User: Which surface of ribosome-binding factor A from Buchnera aphidicola does this nanobody cover?

Target: MQKLNRSFKISNEIKKKISWIICYQLCDPRLFNILISVSSVNLSRDFSYAKIYVSILNNKNISFKEILTILQNSSKHIRYLLAKGIFLRIIPTLHFCHDSSYVNGTKITNLINNVLYNK

Starting nanobody: QVQLQESGGGLVQTGGSLRLSCKASGRTSGIFLEAWSRQAPGKQREFVASIDLDYGYTYYSGSVKGRFTVSRDNAKETVYLQMNDLKPEDSAVYYCAAKDPSLPPLRGGEFHYWGRGTQVTVSS

Here is the predicted structure of the unmutated complex.
């Protein structure tokens, strides 16, 4: 019970810090106009590894796969920034994954809006 | 308030070099990202380079990578842009910019403080 509660608290803190880092601290010009959201963090049992699930709201001419590649190539820099903002005995290595639930939700919202606003 | 002042601009021949400086003054504690942008007449401002003041990680636009180097002297609270192998298309007003974590956060490419700019002109 206590390990599960601590793991949830740590995952939530990592989620908040990674969201902050991606949005406000990375200065990669390929990402300047891309809205990236961290939806969840799956932390391994030994806290050495974290899957960071992201969704993208407003991509233009850049594919989601390309954005994930940019994030993954920056993962050591992001991990360094995470280590400065969080006190943990172990700072996990990071793997960035797509959260397809948000994309599906946006698709459903667009279908609803088309029905409501196409008169 | 933080004030940023660029210096080191001027006229240089193609293939030449210049070193720009950006000195920060005022309440500078907590400033953590400094960047260079440039704007040629009739064009949009474009990102040139940035340096993370804590980690020292640097970013460069594709047009300047390999020719320009951003660096910092912490003792003088100064960020430098070393510009080598200059080309006529590098002619622009160069601005330095900074983020302040004590102010409302800004997305990548947006900055709280901007300098007044320094002119760089590269002749053929």
């Amino acid at each position: 019970m206590q390990k599960l509660n601590r793991s949830f608290k740590i995952s939530n803190e990592i989620k908040k810090k990674i969201s902050w880092i991606i949005c406000y601290q990375l200065c990669d010009p390929r990402l300047f106009n891309i809205l990236i959201s961290v939806s969840s963090v799956n932390l391994s049992r030994d806290f050495s590894y974290a899957k960071i699930y992201v969704s993208i709201l407003n991509n233009k001419n850049i594919s989601f796969k390309e954005i994930l590649t940019i994030l993954q190539n920056s993962s050591k820099h992001i991990r360094y920034l995470l280590a400065k903002g969080i006190f943990l005995r172990i700072i996990p290595t990071l793997h960035f994954c797509h959260d397809s639930s948000y994309v599906n939700g946006t698709k459903i919202t667009n279908l609803i809006n088309n029905v409501l606003y196409n008169k | 308030q933080v004030q940023l002042q660029e210096s080191g601009g001027g006229l240089v021949q193609t293939g030449g070099s210049l070193r720009l400086s950006c000195k920060a003054s005022g309440r500078t504690s907590g400033i953590f990202l400094e960047a260079w942008s440039r704007q040629a007449p009739g064009k949009q401002r474009e990102f040139v380079a940035s340096i993370d003041l804590d980690y020292g990680y640097t970013y460069y636009s594709g047009s300047v990578k390999g020719r320009f180097t951003v660096s910092r002297d912490n003792a003088k609270e100064t960020v430098y842009l070393q510009m080598n192998d200059l080309k006529p298309e590098d002619s622009a007003v160069y601005y330095c910019a900074a983020k302040d974590p004590s102010l409302p956060p800004l997305r990548g490419g947006e900055f709280h403080y901007w300098g007044r700019g320094t002119q760089v002109t590269v002749s053929s």

Advisor: It covers a mostly helical patch: target residues W20 to F32, including a loop around C27, together with H77, Y80 and K84. Numbering is sequential along each chain, without an antibody scheme. All structures and outcomes here are computed, so they are plausible estimates rather than measurements.

User: What happens with D54H and P105Y in the binder?

Advisor: Predicted binding is greatly reduced. In the parent sequence, D54 in CDR2 forms a salt bridge with target K84, and P105 in CDR3 rests against target W20 and Y24. The candidate has no reliable placement, perhaps because it loses the negative charge or the compact, rigid proline.

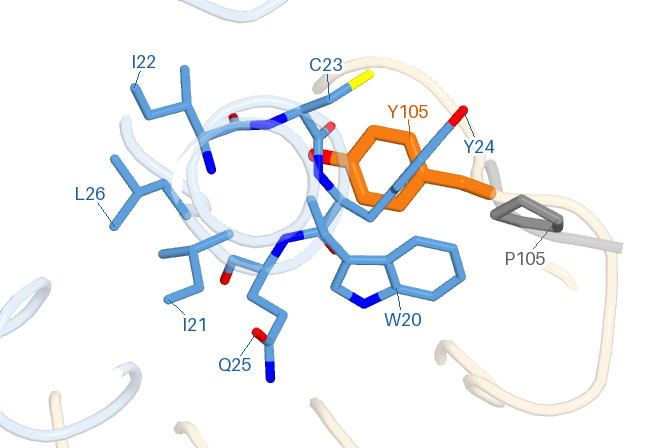
P105Y overlaid on the parent's pose near target W20 and Y24, with the old side chain gray, the new one orange and the target blue. The close-ups each come from a single predicted structure, whose polar contacts are dashed; only those that persist from model to model count as bonds in the text.

User: What about F32D, L33I, D52E and G56D?

Advisor: This candidate outperforms the start in silico and becomes the parent sequence. In CDR2, D52 only grazes target H77 and L81, whereas the longer E52 hydrogen-bonds to H77 and reaches C27. The new D56 brushes target Y80. CDR1 positions 32 and 33 give up their contacts with target Q25 and C27, and binder Y59 trades target H77 for P29. The new hydrogen bond may help, but no change is isolated.

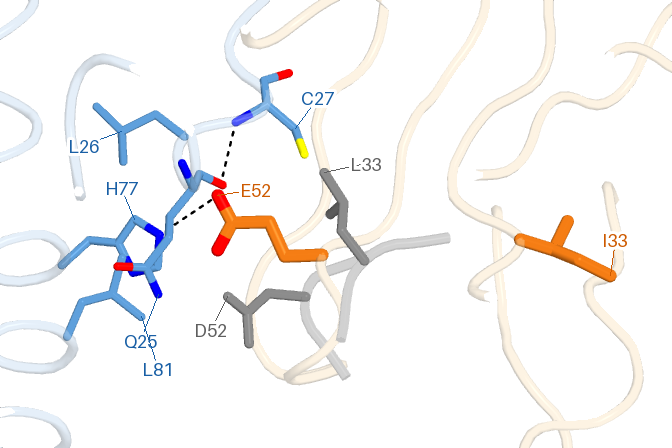
D52E and L33I beside target Q25, C27 and H77.

User: How does E52I do on that background?

Advisor: It is predicted to be very harmful. Isoleucine cannot replace glutamate's hydrogen bond to target H77, and no convincing complex forms. Since this is a lone change, it suggests that the position needs a polar partner for the histidine.

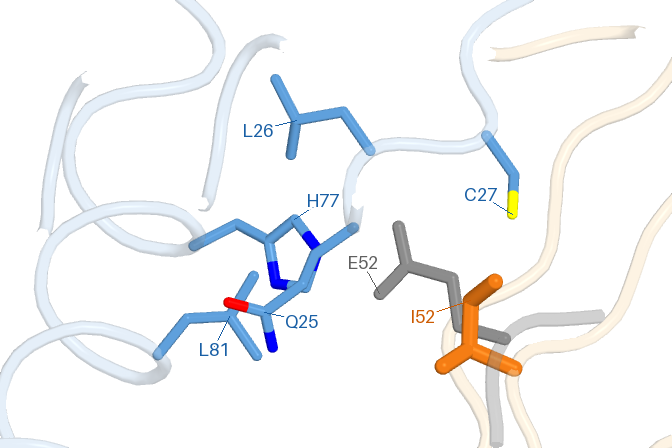
E52I overlaid on the parent's pose near target C27 and H77.

User: And E52Q, Y59F, L106D and R107I?

Advisor: The candidate underperforms badly in silico, leaving its placement uncertain. Glutamine can still hydrogen-bond but removes the charge beside target H77. Binder Y59, which lies along target C27, D28 and P29, loses its hydroxyl. In CDR3, L106 skims target Y24 and R107 leans on C23, and both change character sharply. Any of these could contribute.

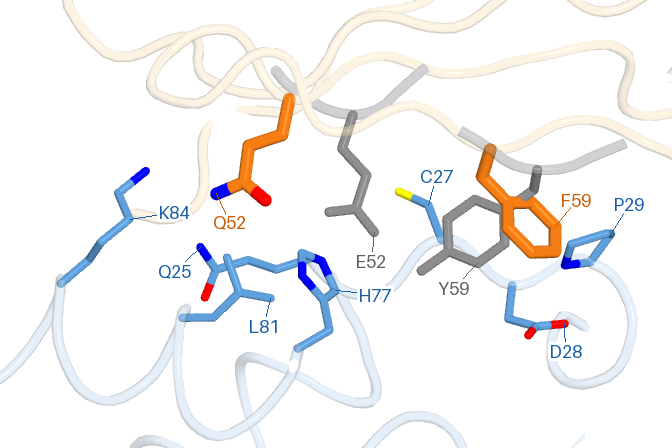
Y59F and E52Q with target C27, D28, P29 and H77.

User: What do E52H and D54Y give?

Advisor: They reduce predicted binding severely. The parent's E52 hydrogen-bonds to target H77, while its D54 engages target Y80 and K84. With rings replacing both acids, there is no dependable pose. This helix plausibly prefers carboxylates, though added bulk could also matter.

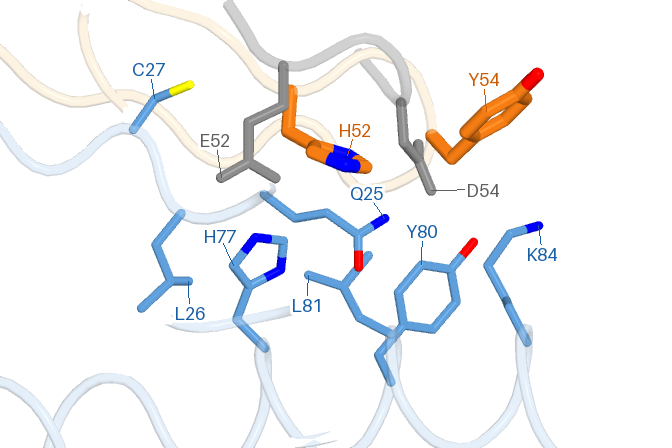
E52H and D54Y near target H77, Y80 and K84.

User: How about Y57R with Y59N?

Advisor: The pair is predicted to be strongly harmful. These CDR2 tyrosines cover target H77 and the C27 to P29 loop, respectively. The candidate cannot be placed with confidence, possibly because it loses their broad aromatic faces.

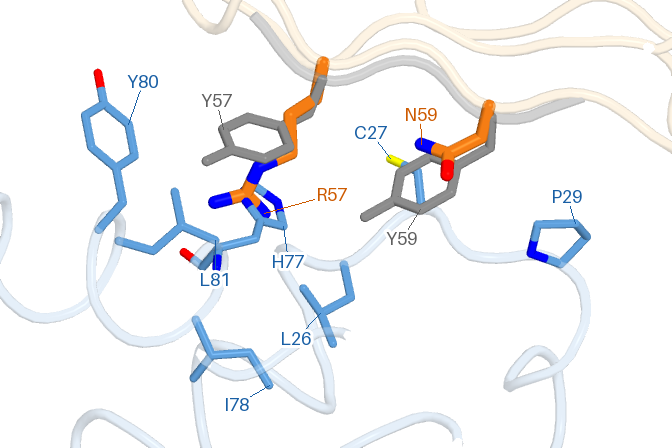
Y59N and Y57R overlaid on the parent's pose near target C27, P29 and H77.

User: What does T58A do?

Advisor: Predicted binding is improved, and T58A joins the parent sequence. Neither threonine nor alanine at this CDR2 position touches the target consistently, so the contacts do not explain the gain.

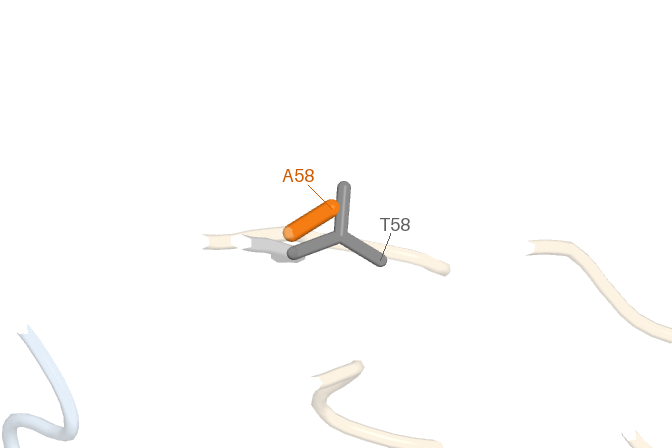
T58A, with no target residue close enough to draw.

User: And Y55F?

Advisor: It probably underperforms in silico, so tyrosine stays. Y55 in CDR2 sits against target H77 and Y80, while phenylalanine contacts L81 and K84 instead. Losing the hydroxyl may let the ring settle in a less useful spot along the helix.

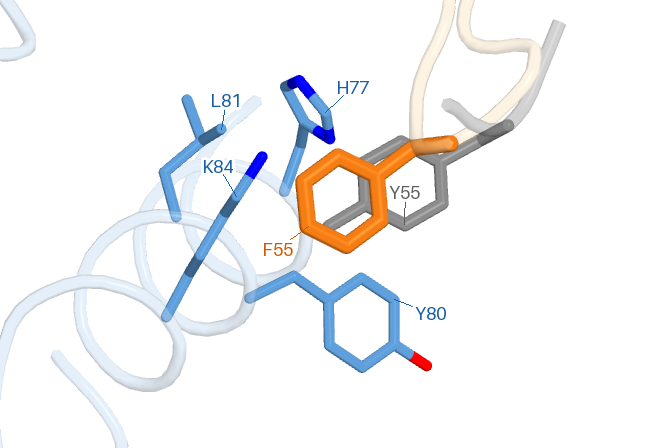
Y55F among target H77, Y80, L81 and K84.

User: What comes of S50D and Y59D?

Advisor: Predicted binding drops steeply. In the parent's CDR2, S50 lightly touches target C27, and Y59 lies against C27 and D28. The candidate finds no clear pose. Acids here may be costly to bury and may repel target D28, and the tyrosine ring is lost too.

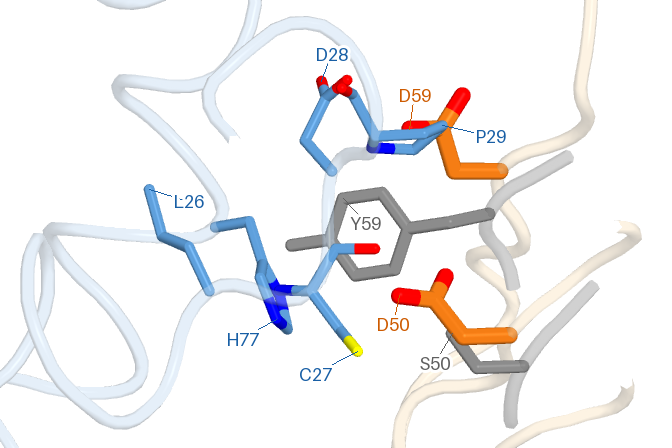
Y59D and S50D overlaid on the parent's pose beside target C27 and D28.

User: Suppose the changes are S50G, E52Y, Y55G and R107Y?

Advisor: That candidate falls far below the parent sequence in silico, with no trustworthy arrangement on the target. It removes the acid bonded to target H77, the ring against H77 and Y80, and the arginine that meets C23 and the backbone of I34. The glycines may also loosen CDR2, but these effects cannot be separated.

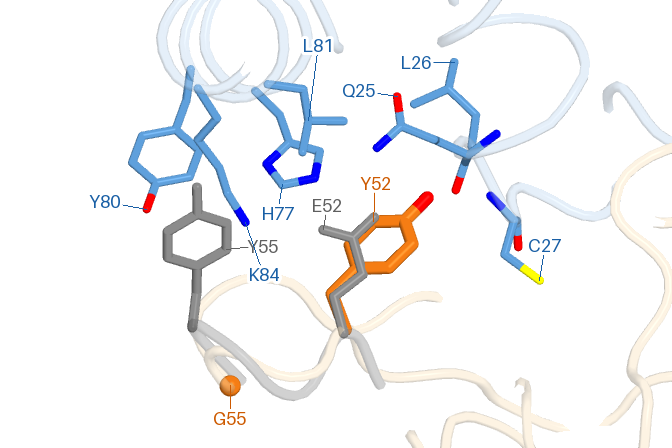
E52Y and Y55G overlaid on the parent's pose near target H77 and Y80.

User: How do E34M and E52D fare?

Advisor: Together they are predicted to be helpful, and both are carried forward. Position 52 returns to aspartate, which now keeps the hydrogen bond and packing with target H77. Binder I33 gains contact with target C27, and binder Y59 hydrogen-bonds to target S74. Position 34 in CDR1 has no lasting target contact before or after, so any effect of methionine is presumably indirect.

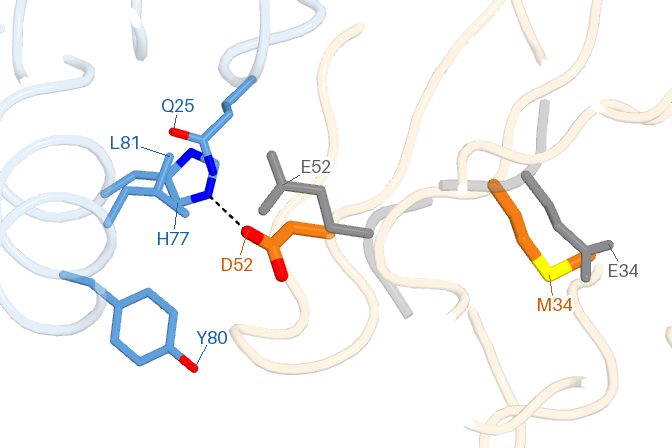
E52D and E34M with target Q25, H77, Y80 and L81.

User: What about I33M and L106M?

Advisor: Predicted binding is much reduced, and the pose becomes unreliable. The parent's I33 rests on target C27, while its L106 only brushes target Y24. Methionine keeps both sites hydrophobic, so branching may matter, but the contacts do not readily explain so large a loss.

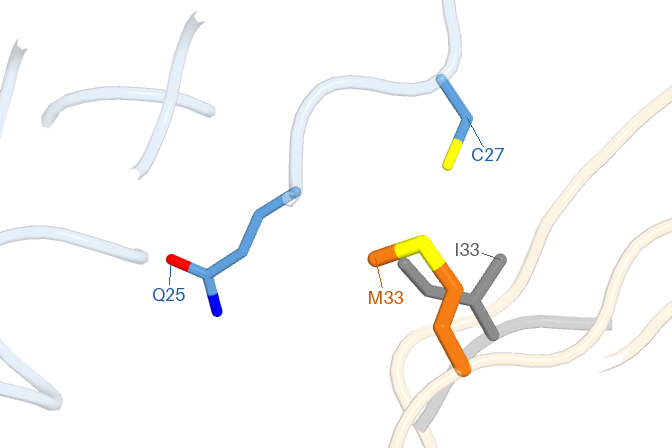
I33M next to target Q25 and C27.

User: What is the effect of P101Q?

Advisor: It outperforms the parent sequence in silico and is kept. Neither residue at this CDR3 position holds a contact with the target. Elsewhere, binder Y60 gains a backbone hydrogen bond to target R30 and binder F111 meets target F32, while binder Y59 leaves target C27. Removing proline may let the loop settle differently.

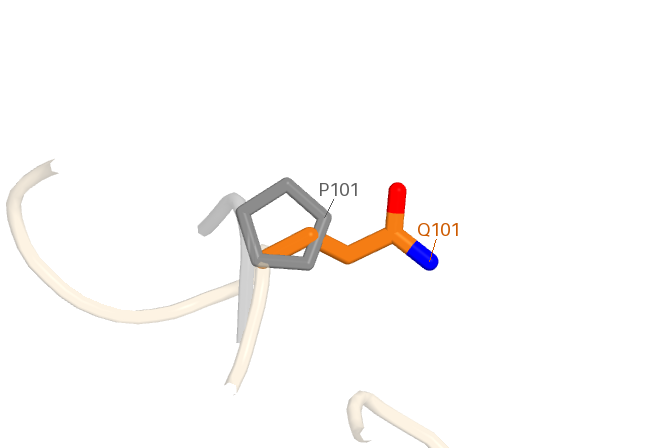
P101Q, with no target residue near enough to appear.

User: And Y59F, K99R, L106Y and R107E?

Advisor: This set is predicted to be highly harmful, and no credible complex emerges. Phenylalanine lacks the hydroxyl of Y59, a residue now hydrogen-bonded to target S74 and H77. The CDR3 changes may disturb the bond from binder K99 to the backbone of target Y24, and they add bulk and reverse a charge beside that tyrosine. Their individual shares are unknown.

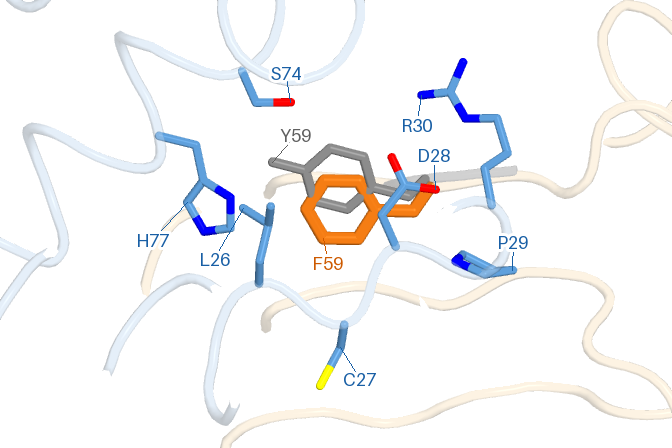
Y59F overlaid on the parent's pose near target D28, S74 and H77.

User: What happens with S50T, R107K, G108D and F111W?

Advisor: Predicted binding is sharply reduced. In the parent, S50 and G108 hydrogen-bond to the target backbone at C27 and C23, respectively. Binder R107 lies against target C23 and Y24, and binder F111 against target F32. The candidate lacks a settled pose, perhaps because larger residues at 50, 108 and 111 obstruct this close approach.

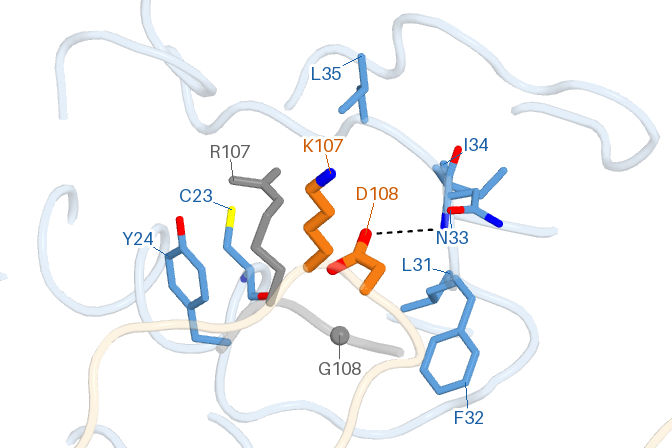
G108D and R107K near target C23, Y24 and F32.

User: Which design comes out best overall?

Advisor: The best is the parent sequence reached with P101Q, which also carries F32D, L33I, E34M, G56D and T58A, with D52 restored. It far outperforms the start in silico, and its interface is predicted with confidence.

Final nanobody: QVQLQESGGGLVQTGGSLRLSCKASGRTSGIDIMAWSRQAPGKQREFVASIDLDYDYAYYSGSVKGRFTVSRDNAKETVYLQMNDLKPEDSAVYYCAAKDQSLPPLRGGEFHYWGRGTQVTVSS

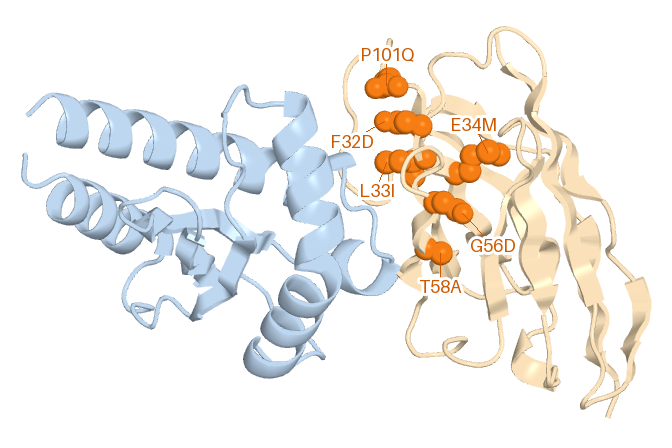
The whole final complex, with the target pale blue, the binder pale orange and side chains that differ from the start as orange spheres.

User: What does this target want from a binder?

Advisor: Along the target's S74 to K84 helix, the predictions favor acids and tyrosines from CDR2: D52 for target H77, D54 for target K84, and Y55 and Y57 for packing. Binder Y59 bridges this helix and the target's L26 to D28 loop.

From target W20 to F32, they favor a close hydrophobic fit from binder I33, F47, P105 and F111, with R107 alongside. Binder K99 and the small S50 and G108 supply hydrogen bonds to the target backbone. Changes without direct contact, such as T58A and P101Q, can also improve predicted binding.

The predictions argue against isoleucine at binder position 52 and probably phenylalanine at 55. They also disfavor removing the acid at 54, replacing Y59 or R107, and enlarging S50 or G108, although that evidence comes only from combined changes.